# Substitutions in a minibinder against NADPH-dependent 7-cyano-7-deazaguanine reductase

How can two helices grip a surface that mixes oily side chains, charges and exposed backbone? Hydrophobic groups need cover, while polar groups that lose their water need new partners. That is the problem posed by this site on NADPH-dependent 7-cyano-7-deazaguanine reductase from Acinetobacter baumannii. Every structure and effect described here is computed, and none comes from measurement.

Target sequence: MSVEQSLLGKETQYPTSYQPDVLFPIARAQSREKYAHIQGITQGKDWWHVFEISWLNAHGIPQVAIGRITLPASSPNLIESKSLKLYFNSLNFTQFDSTQSFIETVEKDLSAAAGAKVELTLFQVDDLEISKPQGICIDDLMPERLEQHPDATLLKLDESGEEIEVELYSHLLRSNCPVTGQPDWGTVFIRFKGKKPCYRSLLAYIISYRQHNGFHEQCVEQIFADIWQNLQPEKLMVYATYTRRGGLDINPCRVSDLTWMPKPIRLARQ

Starting 69-residue binder: SSKSLEEEIEELKAEFERRFDKLIEAEREENKQNGDDDDDEDFEKFKEFLEKQAEITFDHSVKLLRARR

Co-folded model of the target and the binder:
Amino acid sequence: MSVEQSLLGKETQYPTSYQPDVLFPIARAQSREKYAHIQGITQGKDWWHVFEISWLNAHGIPQVAIGRITLPASSPNLIESKSLKLYFNSLNFTQFDSTQSFIETVEKDLSAAAGAKVELTLFQVDDLEISKPQGICIDDLMPERLEQHPDATLLKLDESGEEIEVELYSHLLRSNCPVTGQPDWGTVFIRFKGKKPCYRSLLAYIISYRQHNGFHEQCVEQIFADIWQNLQPEKLMVYATYTRRGGLDINPCRVSDLTWMPKPIRLARQ
Amino acid sequence: SSKSLEEEIEELKAEFERRFDKLIEAEREENKQNGDDDDDEDFEKFKEFLEKQAEITFDHSVKLLRARR
Repeated sequence: MSVEQSLLGKETQYPTSYQPDVLFPIARAQSREKYAHIQGITQGKDWWHVFEISWLNAHGIPQVAIGRITLPASSPNLIESKSLKLYFNSLNFTQFDSTQSFIETVEKDLSAAAGAKVELTLFQVDDLEISKPQGICIDDLMPERLEQHPDATLLKLDESGEEIEVELYSHLLRSNCPVTGQPDWGTVFIRFKGKKPCYRSLLAYIISYRQHNGFHEQCVEQIFADIWQNLQPEKLMVYATYTRRGGLDINPCRVSDLTWMPKPIRLARQ
Repeated sequence: SSKSLEEEIEELKAEFERRFDKLIEAEREENKQNGDDDDDEDFEKFKEFLEKQAEITFDHSVKLLRARR
């Protein structure tokens, strides 16, 4: 006697039952082949915010939450985003004995699809804060030239030769979904230790993505790889936060040094 | 009692086919709810994308399975 059996009818907008098999894994390996020599490509995490989470508690009372999914960058698969949304919808009328049992079920299902340990953190709807970016915003600089496609030759060191450690960010990251052509808007954070980069050239490089067709994780991995190879930092972190689509946002982070993993944040545009 | 590599590969293939079928059916149903003929082109683009990704992901999963033996 389950809620799903009582909800079957002519209204087909709701999933009628818990469906972990709707989750669809996508291998990371093919997109990484050209960067196989860069270990930082597989170090870090993808954070997903899921804004439309609901289930039934032990008394059949609807619960709602915002979730943060933590997927290690080292996982063999990521999870296709439409399938993730449908998976959470399939839980809306499923009863769980506790919030912890809900979390454990979701983590098990996501981990099976990803091929690695996936964690779910829940937030009360009133508790997830909006942060302001920290670091130096580079968006007001004037690039010397602009390119219509990602071009790593734009990246240059500052002529001073100064050794620095700096945190930079830009709101000017944009790319297109390779399936639908719809724009994906992001803020990219870069933590850098090494010879000082030319910030104008870094901005030009970020802007060069505006018409690029690429998934969120692939764009962040390409940015990481291009900076790593062309500016040769001692340490690097690249972290992007993207605007929400379909109740989900995708926030990839790659690091050369695990001690540089940031805390996940949410910005006003998410 | 223990599964052969060939049996594990067939179970994996069945799993991928099941996941593909469920996602495609759910996406087809969502397109009917939206009631837009333009969505047929988008559905076919998504289906082609998913078919390609299913092949790539299955092949890689088999590679990982072989490597663990």

All substitutions are in the binder, and each step modifies the running best, initially the starting design.

## Step 1: F20M/E29L/F46Q

Problem: Binder F20 grazes target F24, E29 has no steady partner, and F46 rests on target E80 and K82. What does F20M/E29L/F46Q do?

Solution: Computed binding goes down. L29 reaches target E11 and T12, but Q46 shifts to target V179, and binder F49 and Q53 leave target I26. The ring at 46 may help seat the second helix.

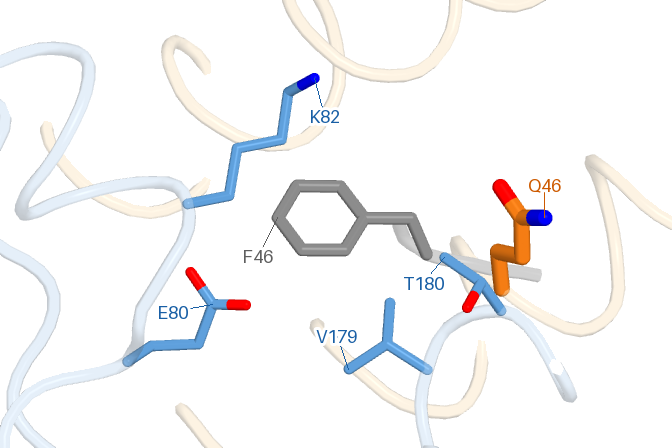
F46Q near target E80, K82 and V179, with the old side chain gray, the new one orange and target residues blue. Only one of the repeated predictions is pictured each time, with dashes for its possible hydrogen bonds; the text follows the consensus of the predictions, so the two can differ.

## Step 2: R19N/K22T/F49P

Problem: Binder R19 hydrogen-bonds to the backbone of target P20 and L23, K22 pairs with target D21, and F49 covers target I26, V179 and F215. How does R19N/K22T/F49P fare?

Solution: It is predicted to weaken binding greatly, and no reliable pose emerges. Shorter side chains probably miss their polar partners, and proline may disrupt the second helix.

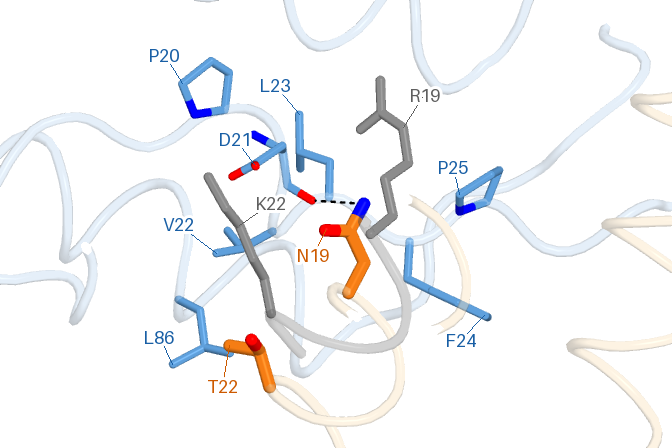
R19N/K22T beside target residues P20 to P25.

## Step 3: E27V/L50F/I56R

Problem: Binder E27 forms a salt bridge with target K82, while L50 and I56 meet target F24 and Q30. What follows from E27V/L50F/I56R?

Solution: The modelled interaction gets much weaker. V27 cannot keep the bridge, though binder E30 forms one instead. F50 adds target E80 while binder F46 loses E80 and K82, suggesting crowding.

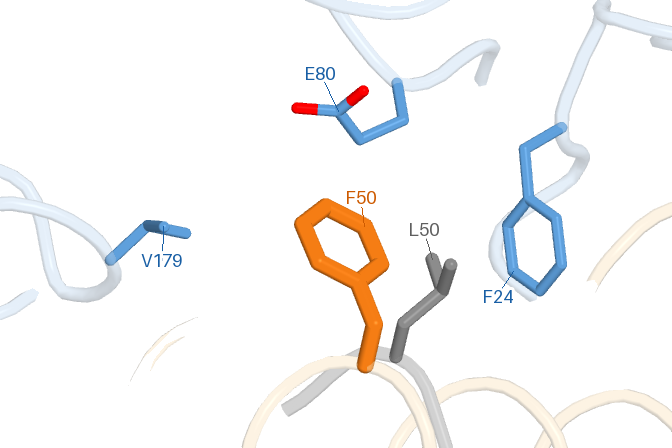
L50F with target F24, E80 and V179.

## Step 4: R19H/Q53M/H60E

Problem: Binder R19 bonds to the target backbone, Q53 touches target I26, and H60 lies on target A27 and A29. What about R19H/Q53M/H60E?

Solution: The combination is predicted to be severely damaging. H19 bonds to the backbone of target D21 and L23 but loses P20 and F24; M53 and E60 keep their predecessors' partners. Histidine may lack the necessary reach, though these modest changes hardly explain so large a drop.

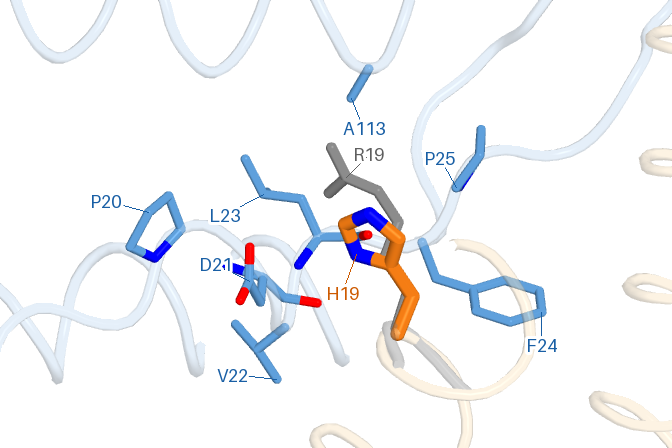
R19H beside target P20, D21, L23 and F24.

## Step 5: E29Q/F49E/H60F

Problem: Binder E29 has no lasting contact, F49 spans target I26, V179 and F215, and H60 meets target A27 and A29. How does E29Q/F49E/H60F compare?

Solution: Computed binding falls sharply. F60 adds target P76, but E49 retains only target V179. A carboxylate is probably poor cover for this hydrophobic patch.

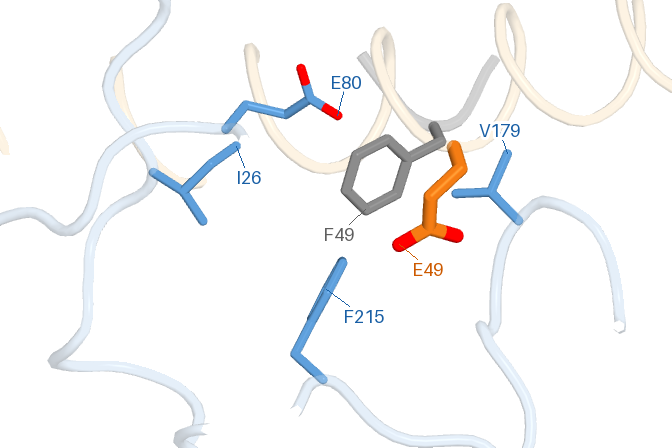
F49E with target I26, V179 and F215.

## Step 6: L23I/Q53S/T57I

Problem: Binder L23 touches target V22, F24 and S83, Q53 meets target I26, and T57 hydrogen-bonds to the backbone of target A27. What does L23I/Q53S/T57I change?

Solution: It is predicted to destabilize the complex greatly, leaving the binder's placement uncertain. Isoleucine lacks the hydroxyl of T57, a plausible cause, and serine offers I26 little surface.

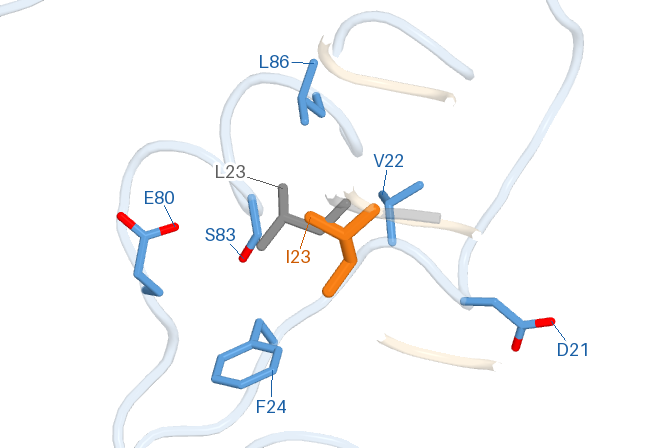
L23I among target V22, F24 and S83.

## Step 7: R18Q/F20L/F46A

Problem: Binder R18 pairs with target D21, F20 skims target F24, and F46 lies against target E80 and K82. Where does R18Q/F20L/F46A lead?

Solution: The modelled interaction gets weaker. L20 settles on F24, but Q18 reduces a salt bridge to a hydrogen bond, and A46 touches only target V179. As in step 1, binder F49 leaves target I26, suggesting that the ring at 46 supports its neighbor.

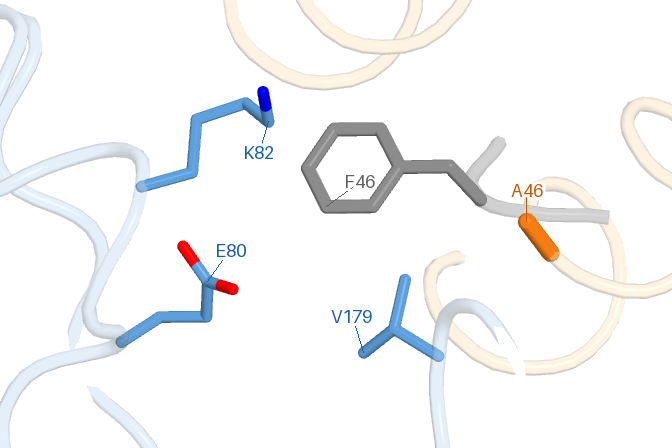
F46A near target E80, K82 and V179.

## Step 8: R19I/E29Q/K45S

Problem: Binder R19 bonds to the backbone of target P20 and L23, E29 lacks a steady partner, and K45 brushes target V179. What comes of R19I/E29Q/K45S?

Solution: Computed binding drops steeply. I19 touches only target F24, while contacts at the other two positions are unchanged. Losing arginine's hydrogen bonds is the likeliest explanation.

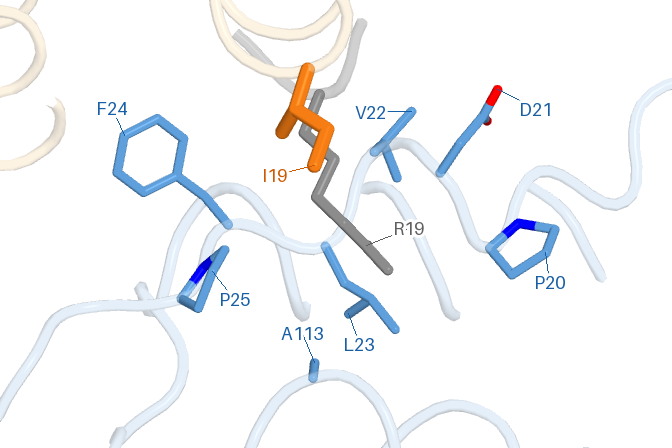
R19I beside target P20, L23 and F24.

## Step 9: F16A/R19M/F49M

Problem: Binder F16 rests on target P25, R19 bonds to the nearby target backbone, and F49 covers target I26, V179 and F215. How does F16A/R19M/F49M perform?

Solution: It is predicted to weaken binding substantially. A16 loses contact, M19 touches only P25, and M49 keeps only V179. Methionine apparently replaces neither arginine's hydrogen-bond donors nor phenylalanine's broad face.

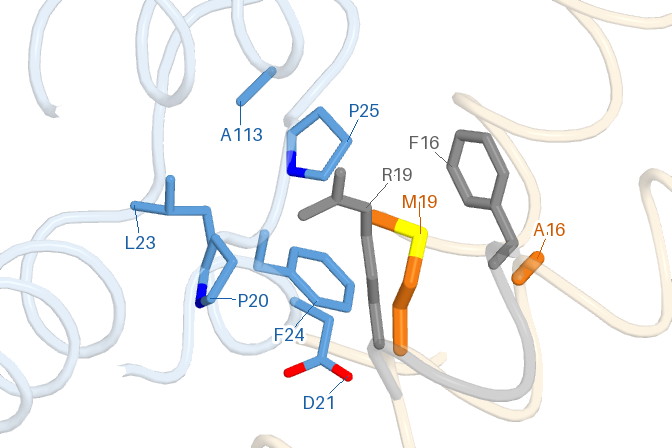
R19M/F16A near target L23, F24 and P25.

## Step 10: L23V/F46Y/Q53Y

Problem: Binder L23 meets target V22, F24 and S83, F46 touches target E80 and K82, and Q53 contacts target I26. What is the effect of L23V/F46Y/Q53Y?

Solution: The set is predicted to strengthen binding and becomes the running best. V23 keeps V22 and S83, Y46 hydrogen-bonds to E80 and adds target V179, and Y53 reaches target F215 as well as I26. The new hydroxyl and wider aromatic cover may both help, but their shares cannot be separated.

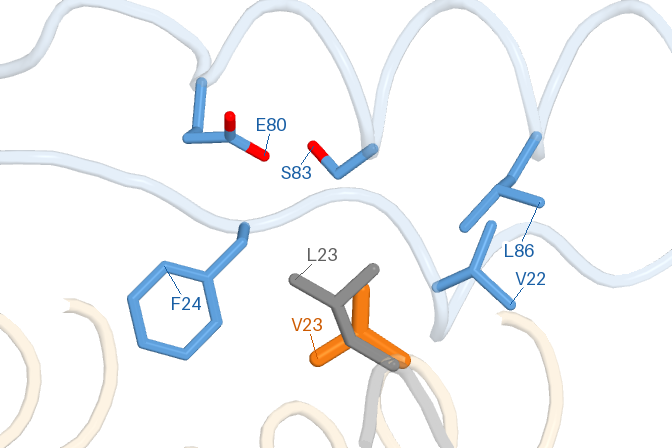
L23V among target V22, F24 and S83.

## Step 11: F20Y/E27Q/F49L

Problem: Binder F20 now rests on target F24, E27 pairs with target K82, and F49 still spans target I26, V179 and F215. What happens with F20Y/E27Q/F49L?

Solution: The modelled interaction becomes far weaker. Y20 only grazes F24, neutral Q27 loses the salt bridge, and L49 holds only V179. Hydrophobicity alone seems insufficient at 49.

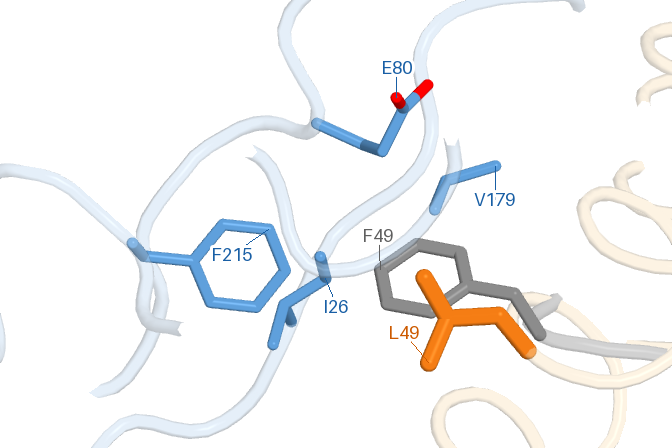
F49L with target I26, V179 and F215.

## Step 12: R19W/F20Y/F49R

Problem: Binder R19 bonds to the backbone of target L23, F20 touches target F24, and F49 covers the patch around target F215. What does R19W/F20Y/F49R bring?

Solution: The changes are predicted to be highly damaging, with no dependable binding geometry. Tryptophan probably cannot mimic arginine's bonding, and R49 would bring charge to an oily surface.

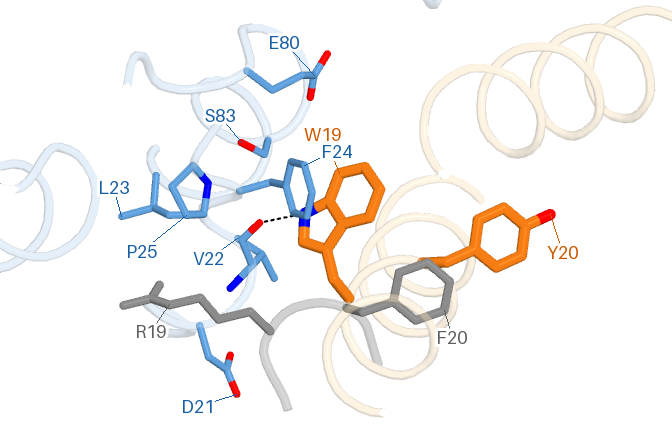
R19W/F20Y near target D21, L23 and F24.

## Step 13: E27D/E30Q/H60P

Problem: Binder E27 pairs with target K82, E30 leans on target L86, and H60 meets target A27 and A29. How does E27D/E30Q/H60P turn out?

Solution: Computed binding goes far down, and the pose is unresolved. Proline may break the helix, and the shorter aspartate may miss K82.

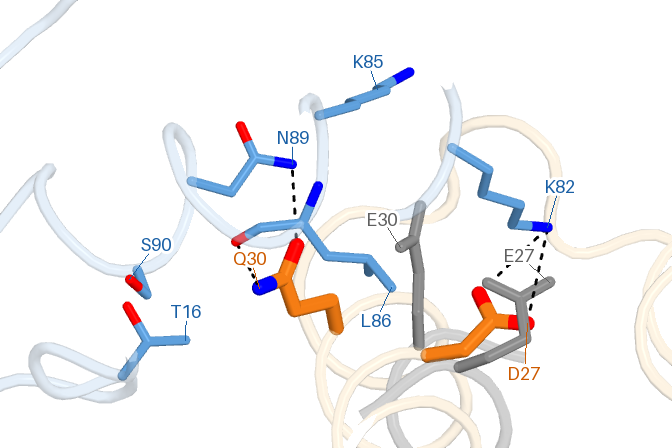
E30Q/E27D near target K82, K85 and L86.

## Step 14: R19W/Y46E/T57I

Problem: Binder R19 bonds to the backbone of target L23, Y46 to target E80, and T57 to the backbone of target P25 and A27. What results from R19W/Y46E/T57I?

Solution: It is predicted to destabilize the complex severely, and no arrangement can be trusted. All three hydrogen-bonding sites are altered, and E46 would probably repel E80.

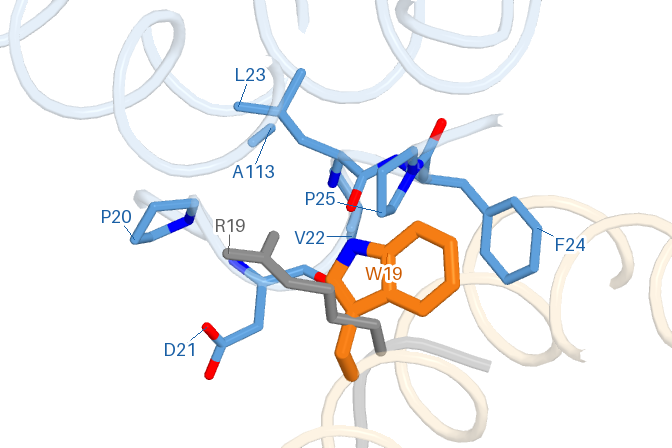
R19W, overlaid on the running best's pose, beside target residues P20 to P25.

## Step 15: F16L/I56T/T57V

Problem: Binder F16 touches target P25, I56 meets target Q30, and T57 bonds to the backbone of target P25 and A27. How does the complex respond to F16L/I56T/T57V?

Solution: The modelled interaction gets much weaker, without a credible pose. Valine has threonine's shape but no hydroxyl, which points toward the backbone bonds, although the other substitutions could contribute.

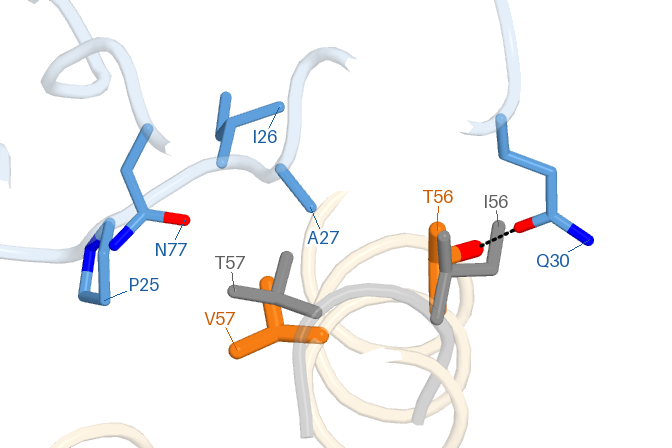
T57V/I56T near target P25, A27 and Q30.

## Step 16: F16L/K45A/H60A

Problem: Binder F16 lies on target P25, K45 brushes target V179, and H60 contacts target A27 and A29. What does F16L/K45A/H60A do?

Solution: The set is predicted to be advantageous and is carried forward. L16 keeps P25, and both alanines make only light contact. Binder R19 regains a bond to the backbone of target P20, lost in step 10, and F49 adds target E80. Smaller side chains may let the helices settle, and F16L alone now seems an unlikely cause of step 15's drop.

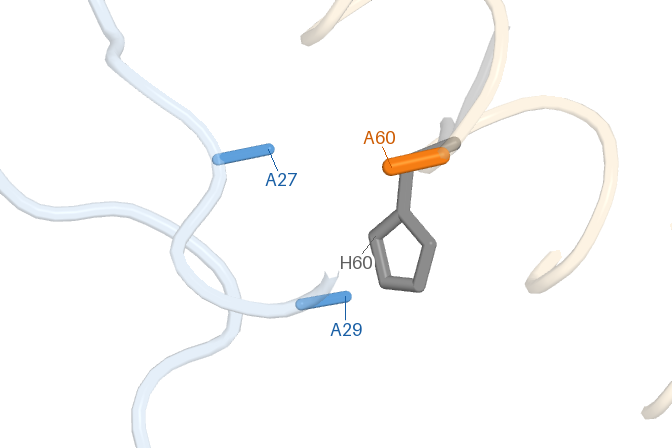
H60A facing target A27 and A29.

## Step 17: S2P/Q33A/E48A

Problem: Binder S2 and E48 have no steady partners, and Q33 grazes target P15. What follows from S2P/Q33A/E48A?

Solution: Computed binding is essentially unchanged, so the running best stays. None of the new residues holds a contact, and these positions probably lie outside the working interface.

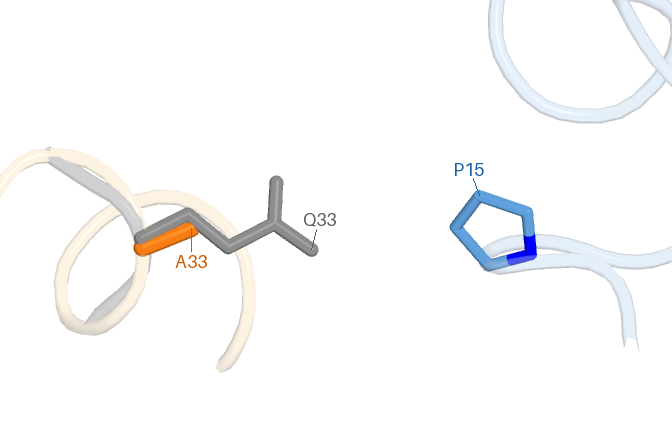
Q33A near target P15.

## The resulting design

The overall best comes from step 16. It carries F16L/L23V/K45A/F46Y/Q53Y/H60A and is predicted to bind more strongly than the start, with a confidently modelled interface.

Final sequence: SSKSLEEEIEELKAELERRFDKVIEAEREENKQNGDDDDDEDFEAYKEFLEKYAEITFDASVKLLRARR

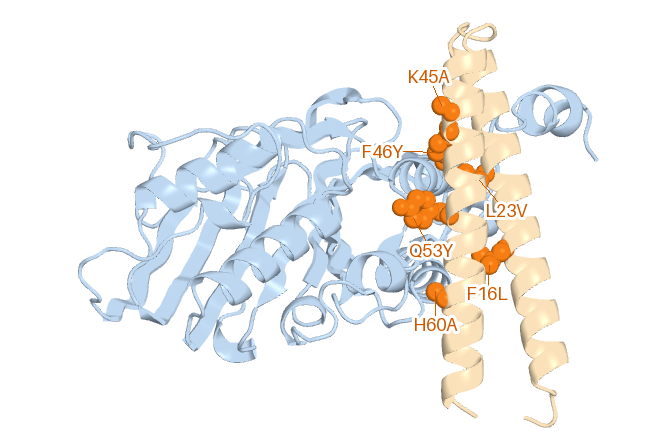
The final complex, with the target pale blue, the binder pale orange and side chains that differ from the start as orange spheres.

## What does this target want from a binder?

Because substitutions always come in groups, these preferences are inferences. The predictions favor hydrogen-bond donors for the target's exposed backbone: binder R19 for target P20 and L23, and binder T57 for target P25 and A27. They also favor aromatic cover, with binder F49 and Y53 over target I26 and F215, and binder Y46 bonding to target E80. Every set replacing R19, F49 or T57 is predicted to be strongly damaging.

Around these anchors, the favored design pairs binder R18 with target D21 and binder E27 with target K82. Modest hydrophobic residues suit binder positions 16, 23 and 50, and alanine suffices at 45 and 60. The predictions argue against prolines within the contacting helices, charge at 49, losing the ring at 46, and purely hydrophobic replacements at 19 or 57.